Client: How does a binder grip a surface where oily side chains lie among lysines, an arginine and carboxylates? It has to cover the nonpolar parts without leaving charges cut off from water or a partner. My target is a bacterial addiction module antitoxin.

Target sequence: MYRLEIKKSAKKELDSLPNQIFQKIDKTIFSLKNNPYPYPQSIKLKGEYKRRLRIGDYRVVYTVDEQQKIVTIFRVRHRKNVYRND

My starting minibinder, 65 residues long: MATVEYVSVEVGNNYILMKYLVRAGDEEYFELGLAPRVYLENNTLAEVIERYKQIFKQEAEEALQ

The predicted pose of the binder on its target:
């Protein structure tokens, strides 16, 4: 079982989502605590320690610390905006 | 057994973010619960906090088995 951390930037992005989208993303983020590597929805980002989880038209960028058993949510964005710096 | 203590809550535009202190076996750690704010349309904040407290207690007790 993994513990959840959420970066301030991800909190802001969660707060801007349409409510129905938030509910779907919330359920999927919660499930990462049991399985942080859902196949095929989650992939490792090339050249980074981060992973990307696909949820409909949205993407969640997160990390997994296997030693401390922590999942940290960094970004929640629409698929068209997931690679932008901000 | 496991104990779970409510620590704090942050209510945003879409979410309720709850923090709990969990004591299980020899471990002590924080848990974050994330819930849709729309739950408050049919539940009090206290009810939501208690629901997630029980979820984390059950998870912690299952991990001890």
């Amino acid at each position: 079982m993994y513990r959840l951390e959420i970066k301030k930037s991800a909190k802001k992005e969660l707060d801007s989502l349409p409510n129905q989208i938030f509910q779907k993303i919330d359920k999927t983020i919660f499930s990462l605590k049991n399985n942080p590597y859902p196949y095929p929805q989650s992939i490792k980002l090339k050249g980074e320690y981060k992973r990307r989880l696909r949820i409909g038209d949205y993407r969640v960028v997160y990390t997994v610390d296997e030693q401390q058993k922590i999942v940290t949510i960094f970004r929640v964005r629409h698929r068209k905006n997931v690679y932008r710096n901000d | 057994m496991a104990t779970v203590e409510y620590v704090s809550v942050e209510v945003g535009n879409n979410y309720i973010l709850m923090k709990y202190l969990v004591r299980a076996g020899d471990e002590e750690y924080f848990e974050l619960g994330l819930a849709p704010r729309v739950y408050l349309e049919n539940n009090t904040l206290a009810e939501v906090i208690e629901r997630y407290k029980q979820i984390f207690k059950q998870e912690a007790e299952e991990a001890l088995q």

Consultant: The starting design meets that surface with three strands, a loop and parts of two helices. Every structure and every effect on binding here is computed, not measured. Each variant is compared with the working design, meaning the best one so far, and replacements always refer to the binder.

Client: Can you tell me whether N14->V with E59->Q damages the interface?

Consultant: No, predicted binding improves greatly. Binder N14 hydrogen-bonds to the backbone of target L14, D15 and L17. Valine gives those bonds up but keeps its backbone bond to target D15 and its packing against D15 and F22, where a nonpolar group may fit better. Binder Q59 rests on target M1 as the glutamate does, and binder V38 gains contact with target Q23. Neither replacement can be credited alone, and both enter the working design.

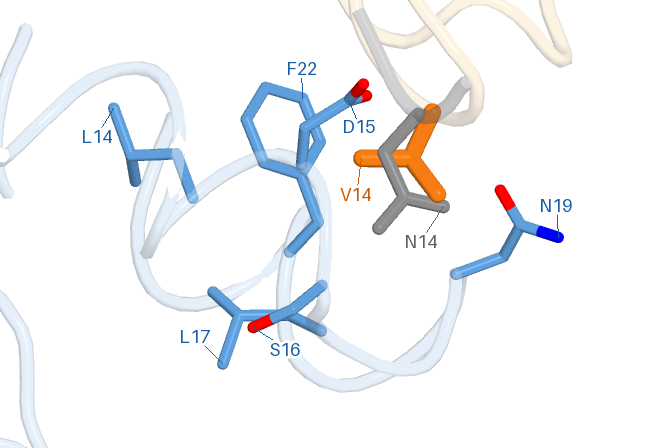
N14->V beside target L14, D15, L17 and F22, with the old side chain gray, the new one orange and target residues blue. Here and below, any dashes link polar atoms that lie close in one sampled model; only those that persist from model to model count as bonds in the text.

Client: Verdict on N13->R with Y29->Q?

Consultant: Strongly detrimental, by prediction. In the binder's loop, arginine trades asparagine's side-chain hydrogen bond to target D15 for bonds to the backbone of target D15, S16 and L17. Binder Q29 still lies against target R3 and adds a hydrogen bond to it. These contacts look reasonable and do not explain the loss.

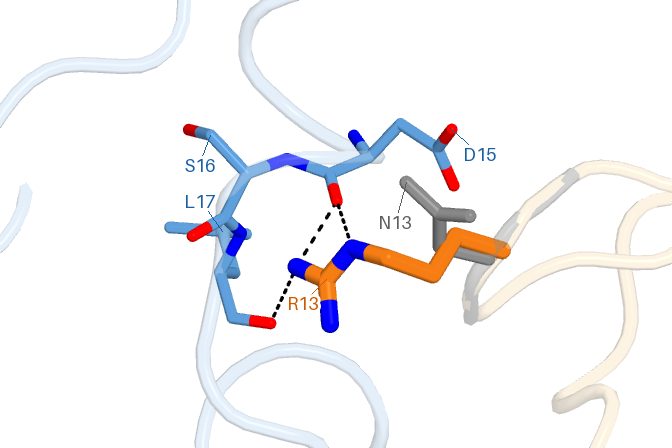
N13->R next to target D15, S16 and L17.

Client: Should I prioritize E10->D with N13->R?

Consultant: No, expected binding falls. Binder D10 keeps the salt bridge to target K11 despite its shorter reach, and binder R13 makes the same trade as before. Arginine's presence in both weaker variants suggests that asparagine suits this loop better, though neither isolates it.

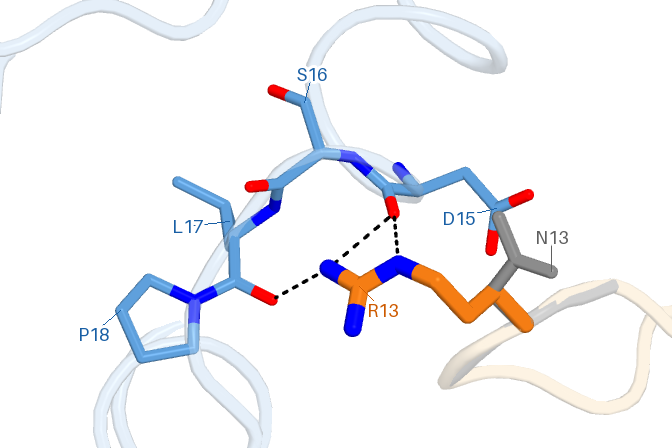
N13->R alongside target D15, S16, L17 and P18.

Client: How would you classify N13->K, Y29->D and P36->R together: enhancing, neutral or detrimental?

Consultant: Severely detrimental in the prediction, which finds no reliable placement for the binder. In the working design, binder N13 bonds to target D15, Y29 lies against target R3, and P36 sits on target F22, Q23 and D26. A long, charged arginine may fit poorly in the compact proline's place, but any of the three could be responsible.

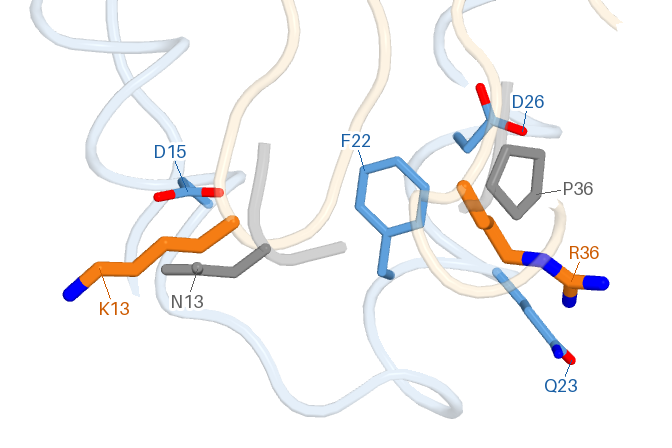
P36->R and N13->K with target D15, F22, Q23 and D26.

Client: Characterise the effect of L32->Y, L34->H and I55->K.

Consultant: Very unfavourable: modelled binding suffers, and the binder's position becomes uncertain. On its third strand, L32 covers target L4 and E5, and L34 covers target I6 and F22. More polar rings plausibly spoil that largely hydrophobic fit. Binder I55, in the second helix, has no consistent target contact at this point, so its share is unclear.

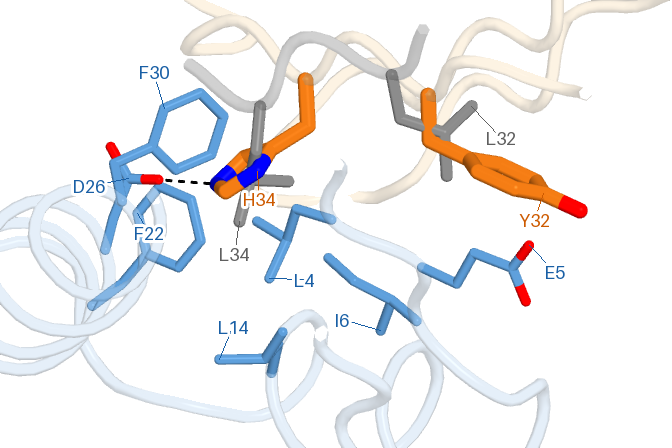
L34->H and L32->Y near target L4, E5, I6 and F22.

Client: Does combining L17->E, F56->Q and Q59->M harm the interface?

Consultant: Yes, binding likely suffers badly, and no trustworthy complex emerges. Before the replacements, binder L17 leans on target K11, F56 only grazes target K33, and Q59 rests on target M1. Glutamate beside lysine sounds attractive, but lysine also has a hydrocarbon stem that leucine can cover. Losing that cover is one possible cause.

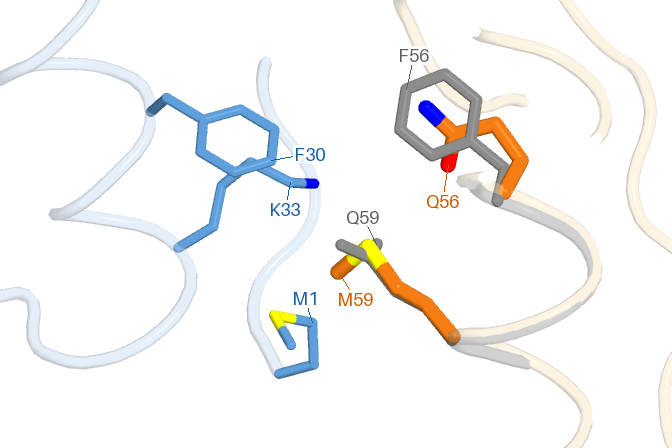
Q59->M and F56->Q, overlaid on the working design's pose, with target M1, F30 and K33.

Client: Your verdict on V14->R alone?

Consultant: Strongly detrimental to predicted binding. Arginine retains valine's contacts with target D15 and F22, reaches target L17 and N19, and hydrogen-bonds to that leucine's backbone. Touching more of the target is no guarantee of improvement. My inference is that partly burying a large, charged group here costs more than the added contacts repay.

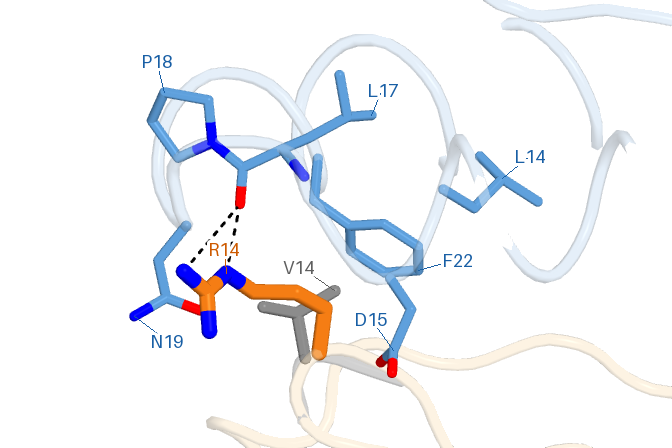
V14->R among target D15, L17, N19 and F22.

Client: Should Y15->Q with F56->E be high on my list to make?

Consultant: No, expected binding drops sharply, with no dependable pose. Binder Y15, on the second strand, spreads across target K11, D15 and F22, and glutamine probably cannot replace that broad ring. Binder F56 hardly meets the target, though a charge there might disturb the binder's own packing. The two effects cannot be separated.

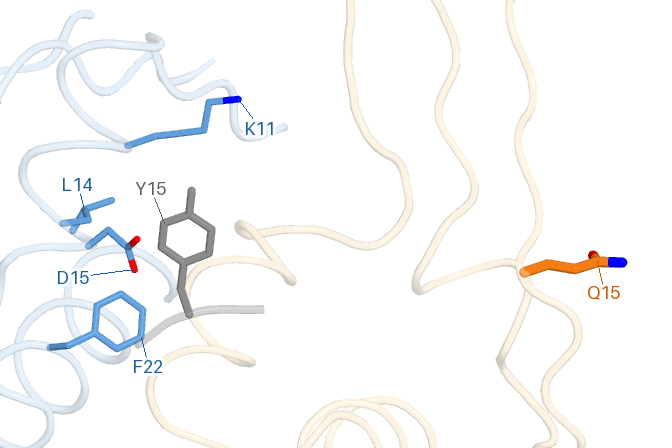
Y15->Q, overlaid on the working design's pose, with target K11, L14, D15 and F22.

Client: Is E31->D enhancing, neutral or detrimental?

Consultant: Enhancing, by prediction. On the binder's third strand, aspartate keeps glutamate's salt bridge to target K33 and its contact with target R3, and adds a hydrogen bond to the backbone of target L4. The shorter side chain seems to put the same charge where it can serve both partners. Binder V38 loses its contact with target Q23, but the balance is favourable, and D31 joins the working design.

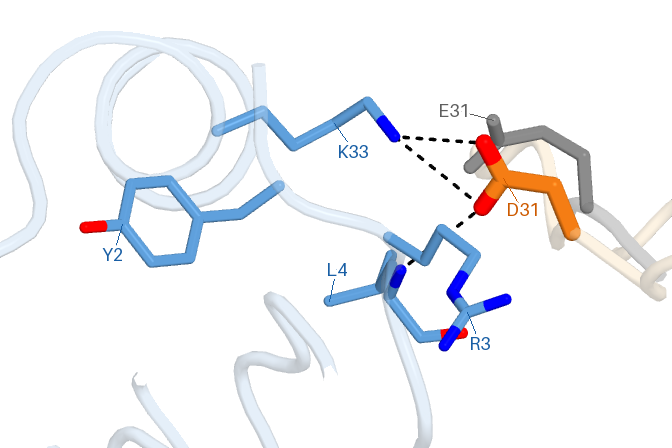
E31->D beside target R3, L4 and K33.

Client: How would you characterise E10->R, N13->D and Y15->M together?

Consultant: Very unfavourable: computed binding suffers, and the binder docks differently. Binder position 10 leaves its salt bridge with target K11 for target F22 and the backbone of L14 and L17. Binder position 13 moves from target D15 to D26, and M15 lies against target L14, F22 and D26. In the original arrangement, binder R10 and D13 would each face a like charge, which may drive the shift.

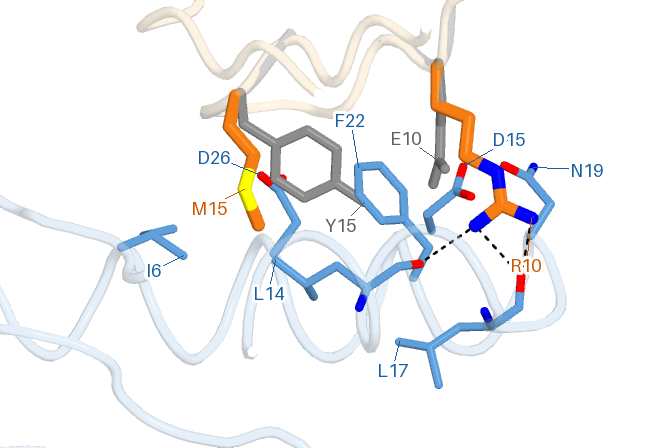
Y15->M and E10->R, with the old binder overlaid on the new pose, near target L14, L17, F22 and D26.

Client: Would Y29->R by itself damage the interface?

Consultant: Yes, binding likely suffers greatly, and the binder has no convincing placement. Binder Y29 lies against target R3, and an aromatic ring is a good partner for arginine's flat, charged group. A second arginine would presumably repel it. The earlier glutamine and aspartate variants also fit a preference for the ring, although they carry other replacements.

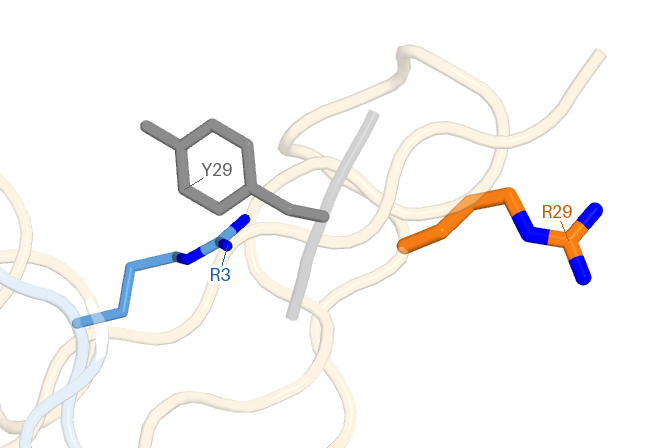
Y29->R, overlaid on the working design's pose, beside target R3.

Client: What is the verdict on L17->A with D31->E?

Consultant: Heavily detrimental in the prediction, with no reliable complex. Restoring binder E31 returns to a residue that lacks the bond to target L4, but the earlier working design docks with that glutamate. This variant differs from that design only by L17->A, which points to the alanine. It is probably too short to cover target K11 as leucine does.

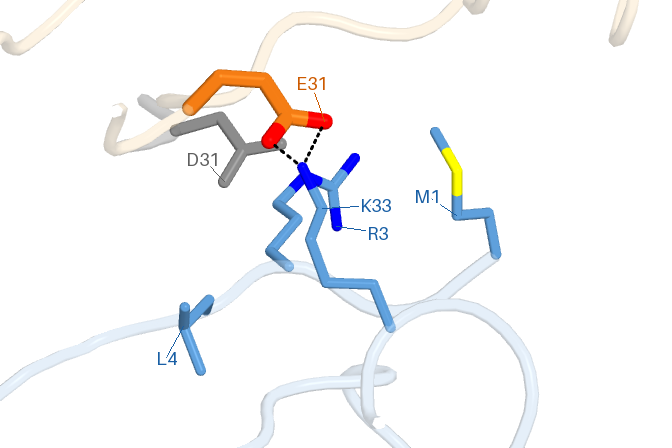
D31->E with target M1, R3, L4 and K33.

Client: Should I give priority to G12->D with Y15->F?

Consultant: No, predicted binding falls steeply, and the pose is unresolved. Binder G12 just brushes target D15, so aspartate there could bring like charges together. Phenylalanine keeps the ring that binder Y15 lays over target K11, D15 and F22, but lacks its hydroxyl. Either change could matter.

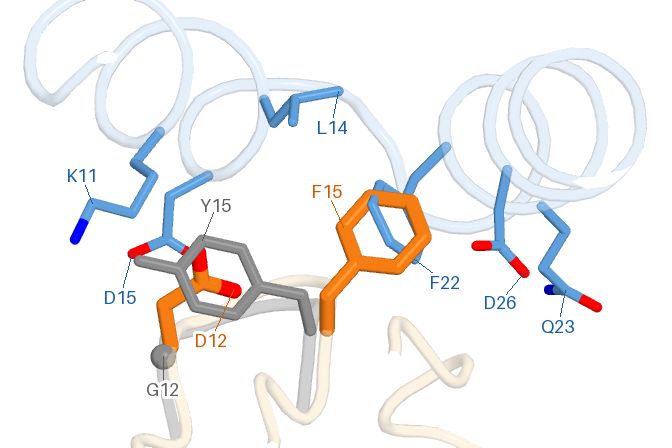
Y15->F and G12->D, overlaid on the working design's pose, with target K11, D15 and F22.

Client: Classify the effect of V38->H on affinity.

Consultant: Markedly detrimental, as modelled. Binder V38, in the first helix, sits against target N19, whereas the histidine variant cannot be placed with confidence. The larger, more polar ring may not fit where valine does, though there are no new contacts to confirm that.

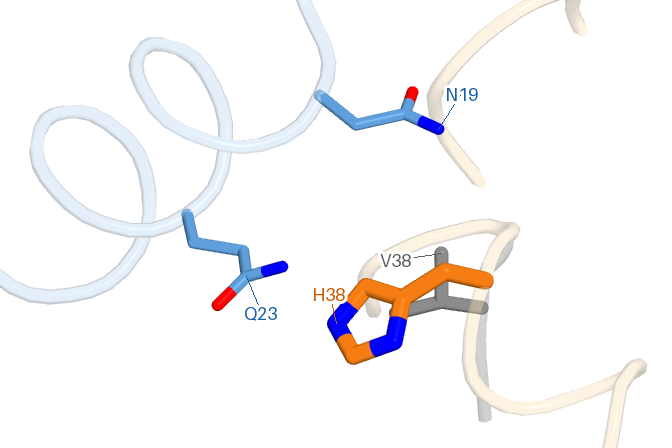
V38->H near target N19 and Q23.

Client: Characterise N13->F, L32->K and L34->Y as a set.

Consultant: Very unfavourable: expected binding suffers, and no credible docking remains. Phenylalanine cannot make binder N13's side-chain hydrogen bond to target D15. Lysine puts a charge where binder L32 meets target L4 and E5, and tyrosine adds bulk where binder L34 meets target I6, F22 and D26. Both variants that replace these leucines fare poorly, which suggests they matter without isolating either.

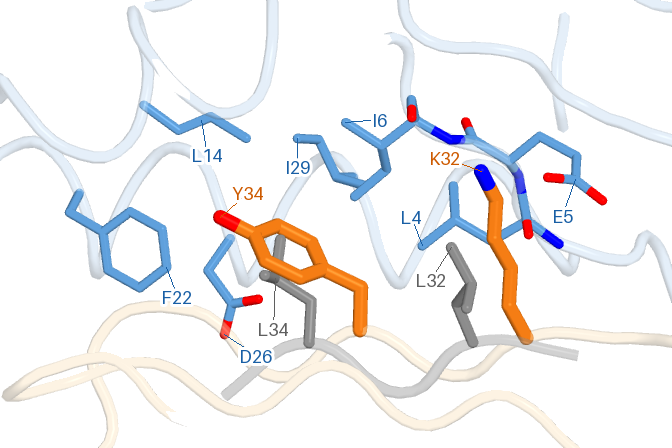
L34->Y and L32->K, overlaid on the working design's pose, with target L4, E5, I6, F22 and D26.

Client: Can you tell me whether G12->A, F56->I and Q58->R together damage the interface?

Consultant: No, they likely benefit binding. Binder A12 only skims target D15, as glycine does. Binder I56 loses phenylalanine's faint touch on target K33, and position 58 has no consistent target contact before or after. The gains lie elsewhere: binder Y15 reaches target L14, L32 reaches target I6, and I55 settles on target F30. A small adjustment may seat these nonpolar surfaces better, but no single replacement can take the credit. All three enter the working design.

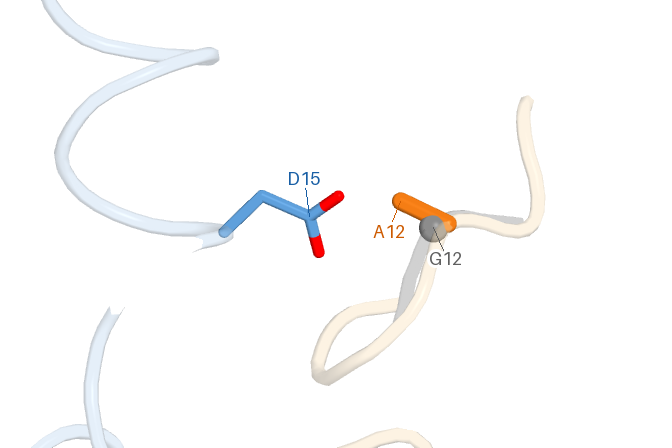
G12->A beside target D15.

Client: Verdict on V14->A?

Consultant: Detrimental to predicted binding. Alanine keeps the backbone bond and packing with target D15 but no longer reaches target F22. Taken with the asparagine and arginine results, this suggests that binder position 14 needs a compact nonpolar side chain long enough to meet that ring.

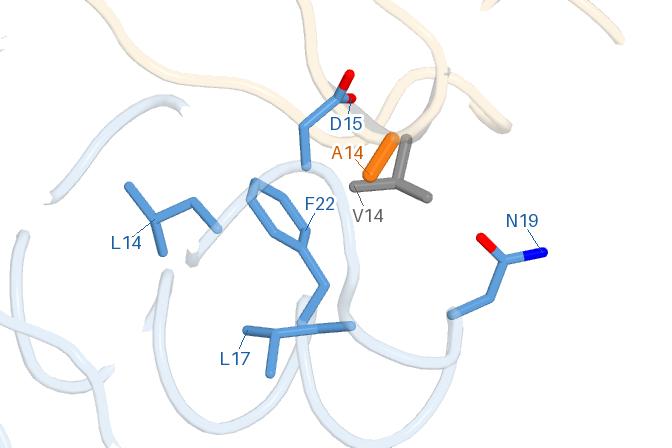
V14->A with target L14, D15, L17 and F22.

Client: Which design comes out best overall?

Consultant: The working design carrying G12->A, N14->V, E31->D, F56->I, Q58->R and E59->Q. It ranks far above the start in predicted binding, and its interface is modelled with confidence, though whether it really binds is unknown.

Its sequence: MATVEYVSVEVANVYILMKYLVRAGDEEYFDLGLAPRVYLENNTLAEVIERYKQIIKRQAEEALQ

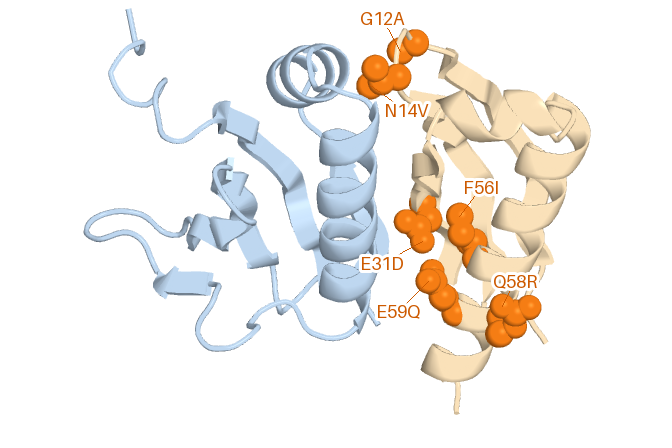
The whole final complex, with the target pale blue, the binder pale orange and side chains that differ from the start as orange spheres.

Client: So what does this target want from a binder?

Consultant: The predictions favour well-fitted nonpolar cover around target F22, supplied by binder V14, the ring of Y15, L34 and P36. Binder L32 extends that cover to target L4 and I6, and binder I55 to target F30. They also favour leucine at binder 17 against target K11, tyrosine at binder 29 against target R3, and a compact valine at binder 38 beside target N19.

Around this packing, the favoured design matches polar groups. Binder E10 pairs with target K11, binder N13 hydrogen-bonds to target D15, and the short acid at binder 31 serves both target K33 and the backbone of L4. Binder Q59 also bonds to target K33 while resting on M1.

The predictions argue against arginine at binder 14 or 29, alanine at 14 or 17, and histidine at 38. Less directly, because those replacements come in combinations, they discourage replacing binder N13 or Y15, putting polar or bulky groups at 32 and 34, and setting like charges opposite target K11 and D15. On this surface, side chains of suitable size and polarity appear to count for more than extra contacts alone.